Biochemist: The target is bacterial inosine-5'-monophosphate dehydrogenase: MNHTVTAREMMVSNLVTLSPDMDALDAIDVLLKHKISGAPVVDSNGRFLGIFSEKSCMQFIVGVTYEQLPSTSVMSFVLKDPPTITEETDMLSIAQKFLDGACRRLPVLDEAGRLVGQISRRDLMRVLQHQMRSKDSVKTGGGPYFSALNASQDRPV

The starting antibody Fv, numbered sequentially along each chain, is: VH: QVQLVQSGAEVKKPGSSVKVSCKASGYISRSLALNWVRQAPGQGLEYLGIIYLYLGIANYNEKFKGRVTITADKSTSTAYMELSSLRSEDTAVYYCARIDSGGGEGGYAEDVWGQGTMVTVSS VL: DVVMTQSPLSLPVTLGQPASISCRSSQSLVPRYDETFLYWFQQRPGQSPRRLIYQVSNRDSGVPDRFSGSGSGTDFTLKISRVEAEDVGVYYCMQANHSPPTFGQGTKLEIK

Backbone model:
């Protein structure tokens, strides 16, 4: 079967998310508790609002420690236009987005702009590895010669 | 919602000090930031400084550094702004305000201002 | 300090007509925080200031959609699509990208 793998098939959908109502200190606590470098911010309707990241945390710390920044809300430090993909985005396009940018994760949005999943570089690596194993086990057919060749190809990489 | 109530009006002589209080009540976040802003009669707004009340960090407009001190009492959720060496040009209404962006306390975007404290400096 | 220059300083407007207030900063508010902290406040006679717009273009809760903000870099604009009697007051922009935060001089909006 030669199906193009899409974001729907690759994505993680059980995500740690943040609320726009949250203050930045509470958001920092969430990132530290879950040992993650960033999290999507979603509203009460599930619409994606952006990414609160370690960079966001550094901006908060600088603002609070050295400047007179009046805002401590999550939304003040959110990257609002990060790269995003759709459920139908294919694996090659996803790989290219990781190669082109400094993004660590790609949020997956539906047609309404709601967050439905996320793909990391590790998620992409896992899918590629599975596809390589599937291609290695493709039956080459025929006689004993081909059977012996297939046996040697089943070795792990 | 957070609510901010300031201390009453004060009349002061040149060279003295004034200490204005700002008590926060209602829903209060751990990172509550209270800005201090003043307005001379018939004039525009001027920024004095900020305190992150529960963090205990205060930062000042350099123009007032050395004359202004901003402190907090976490147990009463009260911030204080003290201005020393008063001059006639310090006559103003002094405001404390939360000027946080949307999505903070209470779930929707809104600033909160104290009612203002008139400080009159006259001989 | 970053100087915020408002234009006009006095704005008489006929009811139902549009109004526009310009705010120009002496330095770019290009963000080192991925956000431009440019605010618009309204101060009605005898009242504390009230925020209308935060981060350039976001309306506060309860602010009518006839108010809109726009701009980038050094040039920012507050627009009122149809002025109503309740809009009388003084309007201030404020920046917080550079320390200290600074306000414009104010624009007094009046009904003529």

Structural biologist: All structures and binding outcomes here are computed predictions, not laboratory measurements.

Biochemist: What happens with alanine in place of VH Ile99, arginine for VH Glu105, leucine for VL Thr36 and glutamate for VL Asn97?

Structural biologist: By the model, this design is less likely to bind than the start, which remains the incumbent. VH Ile99 originally rests against target Pro70, while the other three make little contact. Alanine may sacrifice that packing, but there is no reliable pose to check.

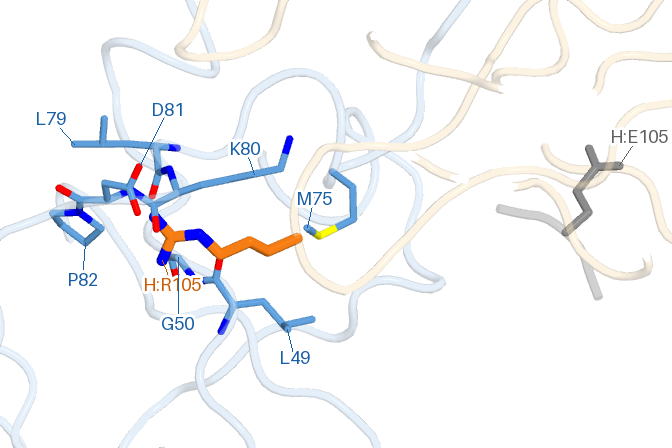
Arginine (orange) in place of VH Glu105 (gray), overlaid on the earlier pose near target Met75, Lys80 and Asp81 (blue). Throughout, dashed lines are the polar contacts of just the one model drawn; a bond that most other predictions lack is treated as absent in the text.

Biochemist: And glutamine in place of VH Ile57, leucine for VH Gly103 and arginine for VH Gly104?

Structural biologist: Binding is predicted to be less likely. VH Ile57 makes a hydrophobic contact with target Val64, and both glycines skim target Pro20 and Asp21. Added polarity or bulk could be unwelcome, though the variant's placement is uncertain.

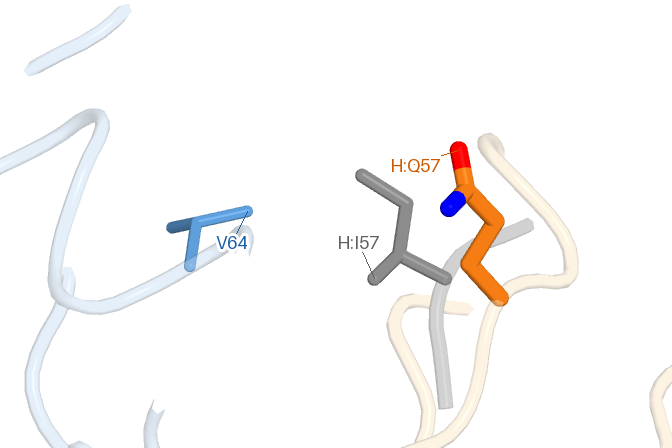
Glutamine in place of VH Ile57, overlaid on the earlier pose beside target Val64.

Biochemist: What about methionine in place of VH Ala33, glutamate for VH Asp100 and tyrosine for VL Phe37?

Structural biologist: The model finds this more likely to bind, making it the incumbent. Methionine reaches target Leu69, Ser71 and Thr72, where alanine hardly made contact. Tyrosine lies against target Pro70 and, with its added hydroxyl, hydrogen-bonds to Ser76. These gains may outweigh losses that include the aspartate's hydrogen bonds to target Ser71, Thr72 and Ser73.

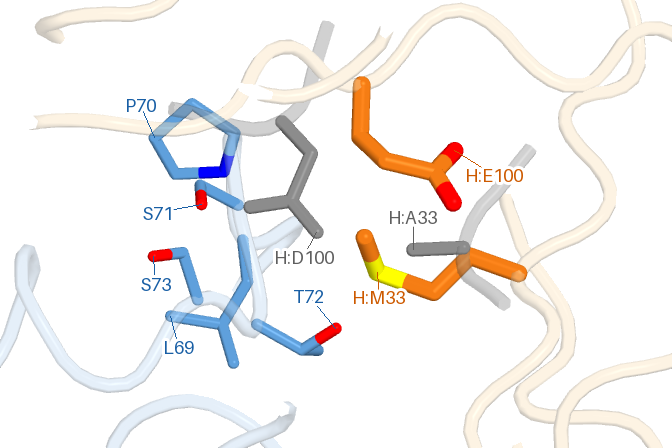
Glutamate in place of VH Asp100 and methionine for VH Ala33, with target Leu69 through Ser73.

Biochemist: Suppose we put arginine in place of VH Glu105, threonine for VH Tyr108, phenylalanine for VL Leu29 and glycine for VL Asp34?

Structural biologist: Predicted binding becomes more likely, and all four mutations carry forward. None of the new residues contacts the target steadily, so the cause is unclear. The salt bridge to target Lys80 passes from VL Asp34 to VL Glu35, and VH Asn59 gains contact with target Tyr66, suggesting an indirect adjustment.

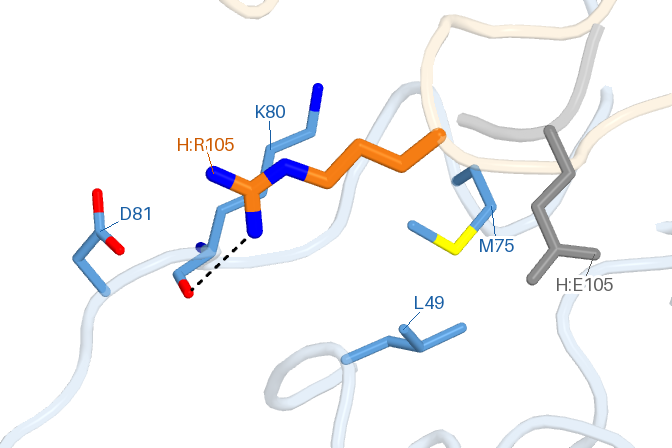
Arginine in place of VH Glu105 near target Met75, Lys80 and Asp81, with the old binder overlaid on the new pose.

Biochemist: How about alanine in place of VH Gly103, serine for VL Glu35, isoleucine for VL Ala96 and leucine for VL Pro100?

Structural biologist: That is far less likely to bind, by the model. Serine cannot keep the salt bridge to target Lys80, and the larger VL side chains might crowd target Pro70 and Gln68. Without a dependable pose, this remains inference.

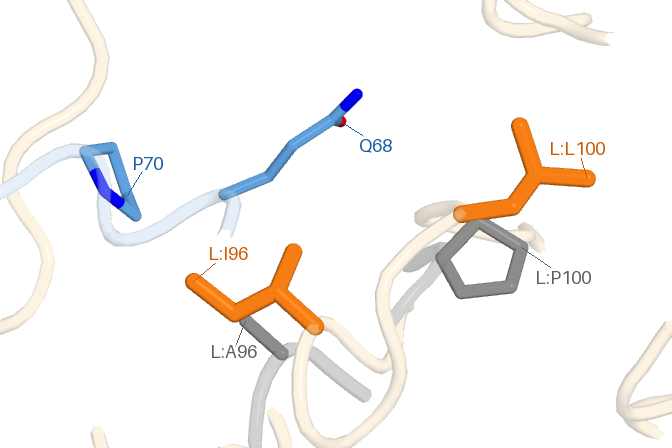
Isoleucine in place of VL Ala96 and leucine for VL Pro100, with target Gln68 and Pro70.

Biochemist: And aspartate in place of both VH Glu100 and VH Ser101, alanine for VH Gly103 and asparagine for VL Arg32?

Structural biologist: The model rates it less likely to bind. Asparagine gives up arginine's salt bridge with target Glu67, and the shorter VH Asp100 loses hydrogen bonds to target Ser71 and Thr72. Alanine's new contact with target Met75 apparently cannot compensate.

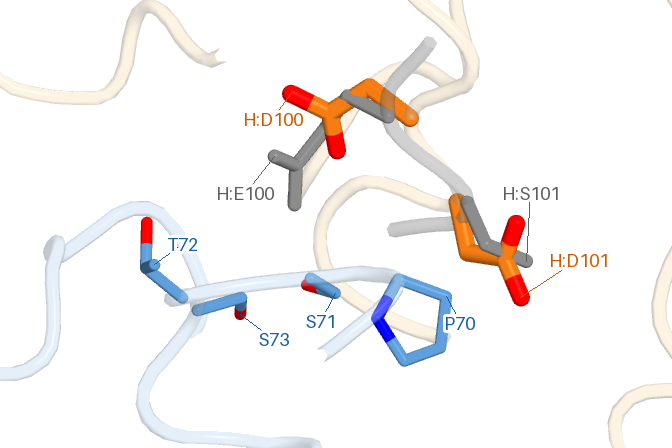
Aspartate in place of VH Glu100 and VH Ser101, with target Pro70 through Ser73.

Biochemist: What of glutamate in place of VH Leu55, aspartate for VL Tyr33, threonine for VL Tyr37 and tryptophan for VL Tyr39?

Structural biologist: The predicted chance of binding falls sharply. In the incumbent, VH Leu55 meets target Val64, VL Tyr33 covers target Leu69, Ser76 and Phe77, and VL Tyr37 meets target Pro70. Acids probably suit these largely nonpolar surfaces poorly, although no trustworthy pose emerges.

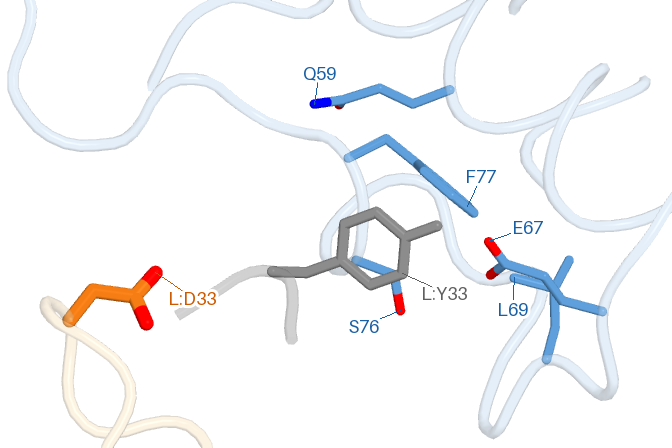
Aspartate in place of VL Tyr33, overlaid on the earlier pose near target Leu69, Ser76 and Phe77.

Biochemist: What follows from proline in place of VH Asn59, phenylalanine for VL Tyr37 and aspartate for VL Pro101?

Structural biologist: Binding is much less likely, according to the model. VH Asn59 hydrogen-bonds to the target backbone at Val64 and Glu67, whereas proline, lacking that amide side chain, only leans on target Gln68. The aspartate largely loses contact with Gln68, while phenylalanine keeps its hold on target Pro70.

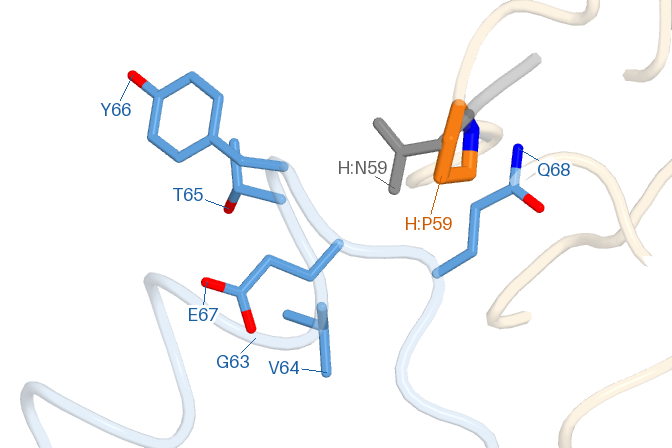
Proline in place of VH Asn59, with target Gly63 through Gln68.

Biochemist: And phenylalanine in place of VH Ile57, glycine for VH Asn59 and proline for VL Ala96?

Structural biologist: This too is modelled as far less likely to bind. Phenylalanine retains contact with target Val64 and adds Thr65, and proline only brushes target Gln68. Glycine forfeits asparagine's hydrogen bonds to the target backbone, again suggesting they matter, though neither design isolates them.

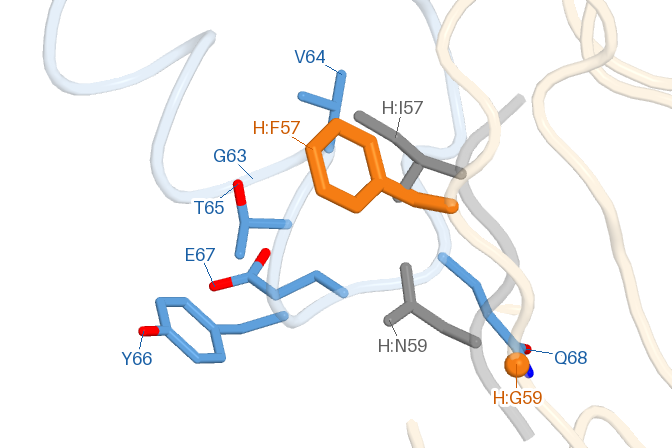
Glycine in place of VH Asn59 and phenylalanine for VH Ile57, with target Gly63 through Gln68.

Biochemist: How about methionine in place of VH Ile99, arginine for both VH Gly106 and VH Gly107, and glutamate for VL Pro31?

Structural biologist: By the model, it is more likely to bind and becomes the incumbent. VH Arg107 forms a salt bridge with target Asp21, which glycine could not offer. The other three make little or no contact, so charge pairing is a plausible explanation, alongside new hydrogen bonds from VH Glu100 and Ser101 to target Thr72 and Pro70.

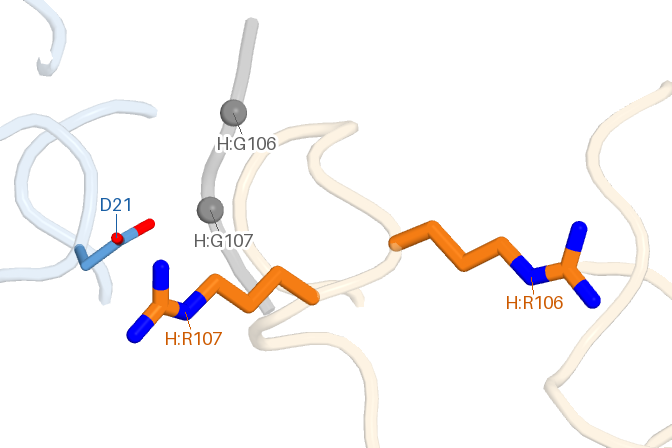
Arginine in place of VH Gly106 and VH Gly107 near target Asp21, with the old binder overlaid on the new pose.

Biochemist: What if we restore alanine in place of VH Met33, aspartate for VH Glu100, leucine for VL Phe29 and aspartate for VL Gly34?

Structural biologist: The model makes binding far less likely. Both shorter VH residues lose packing against target Ser71, although aspartate keeps some hydrogen bonds. Neither VL position has a steady contact before or after, so reduced reach in VH may be responsible.

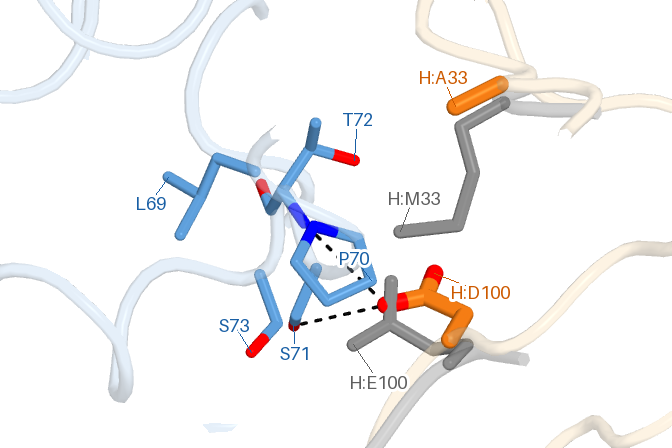
Aspartate in place of VH Glu100 and alanine for VH Met33, with target Leu69 through Ser73.

Biochemist: And arginine in place of VH Gly102, aspartate for VH Arg107, asparagine for VL Glu35 and glutamine for VL His98?

Structural biologist: Its predicted likelihood of binding drops steeply. The salt bridges from VH Arg107 to target Asp21 and from VL Glu35 to target Lys80 both disappear, and the new aspartate may repel Asp21. VH Arg102 merely grazes target Ser71 and Ser73.

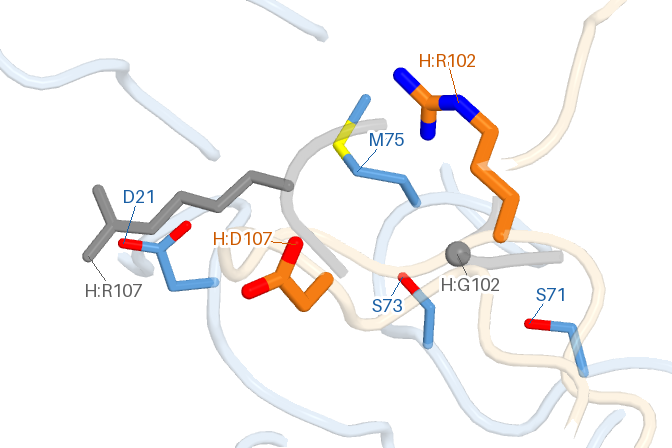
Arginine in place of VH Gly102 and aspartate for VH Arg107, with target Asp21, Ser71 and Ser73.

Biochemist: What about valine in place of VH Ile57, glutamine for VH Ser101 and asparagine for VL Ser99?

Structural biologist: It comes out much less likely to bind in the model. Valine still meets target Val64, and asparagine hydrogen-bonds to the backbone of target Gln68. Glutamine, however, loses serine's hydrogen bonds to the target Pro70 backbone, perhaps because it is too long to fit there.

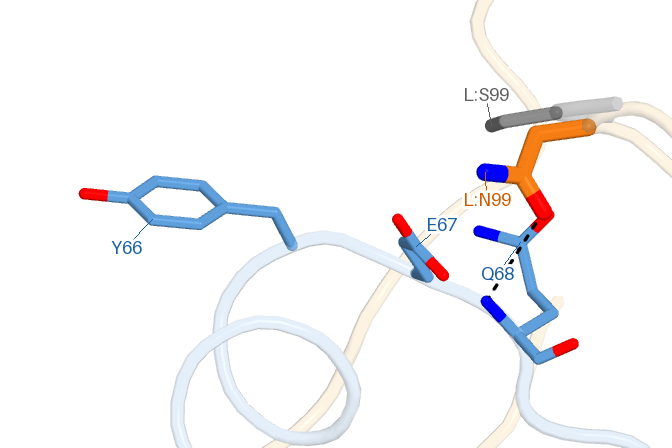
Asparagine in place of VL Ser99, with target Tyr66, Glu67 and Gln68.

Biochemist: And lysine in place of VH Leu55, glutamine for VH Ile57 and leucine for VL Ser99?

Structural biologist: Binding is computed to be far less likely. Two hydrophobic partners of target Val64 turn polar, and leucine cannot reproduce serine's hydrogen bond to target Gln68. Either mismatch could matter, but the model cannot place this variant reliably.

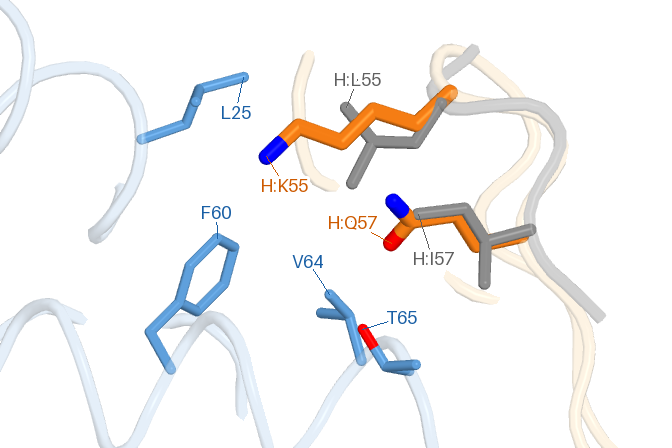
Lysine in place of VH Leu55 and glutamine for VH Ile57, overlaid on the earlier pose near target Phe60 and Val64.

Biochemist: What happens with isoleucine in place of VH Met33, serine for VH Ile50, leucine for VH Met99 and histidine for VH Thr108?

Structural biologist: The model judges it far less likely to bind. In the incumbent, VH Met33, Ile50 and Thr108 sit against target Ser71, Gln68 and Asp21, respectively. Reshaping them may spoil the fit, though the new contacts are too uncertain to read.

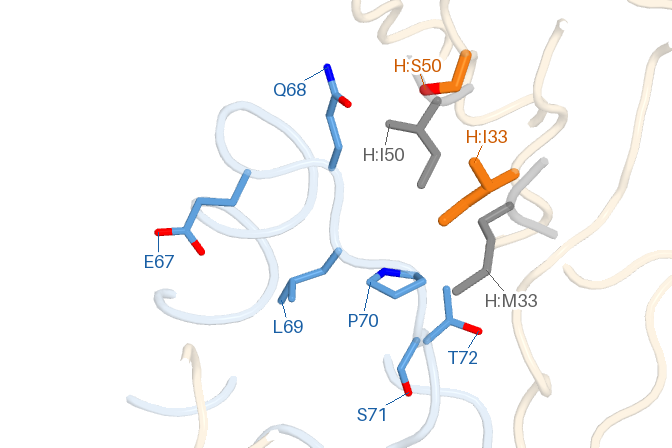
Isoleucine in place of VH Met33 and serine for VH Ile50, with target Glu67 through Thr72.

Biochemist: Which design is best overall?

Structural biologist: The tenth, which inherits the mutations of the third and fourth, is predicted to be far more likely to bind than the start, with a confidently modelled interface: VH: QVQLVQSGAEVKKPGSSVKVSCKASGYISRSLMLNWVRQAPGQGLEYLGIIYLYLGIANYNEKFKGRVTITADKSTSTAYMELSSLRSEDTAVYYCARMESGGGRRRTAEDVWGQGTMVTVSS VL: DVVMTQSPLSLPVTLGQPASISCRSSQSFVERYGETYLYWFQQRPGQSPRRLIYQVSNRDSGVPDRFSGSGSGTDFTLKISRVEAEDVGVYYCMQANHSPPTFGQGTKLEIK

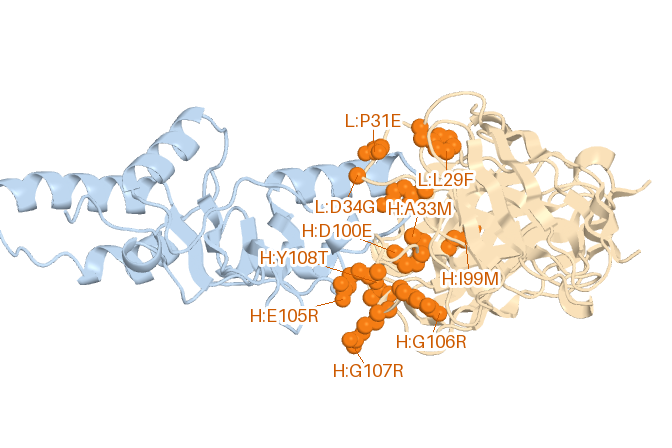
The final complex, with the target pale blue, the binder pale orange and side chains that differ from the start as orange spheres.

Biochemist: What does this target want from a binder?

Structural biologist: The predictions favor a close fit along target Val64 through Thr72. That means hydrophobic VH Leu55 and Ile57 against Val64, and aromatic VH Tyr52, VL Tyr33 and VL Tyr37 around Leu69 and Pro70. VH Ile50 and VL Pro101 support target Gln68, while long VH Met33 and Glu100 reach target Ser71. Compact, polar VH Asn59 and Ser101 hydrogen-bond to the target backbone.

Around this core, they favor complementary charges: VH Arg30 for target Asp26 and Asp29, VH Arg105 and Arg107 for target Asp21, VL Arg32 for target Glu67, and VL Glu35 for target Lys80.

Because the mutations come in groups, each position's role is inferred. Still, the predictions argue against polar replacements at VH positions 55 and 57, stripping the VL aromatic rings, losing hydrogen bonds to the target backbone, or leaving those target charges unpaired.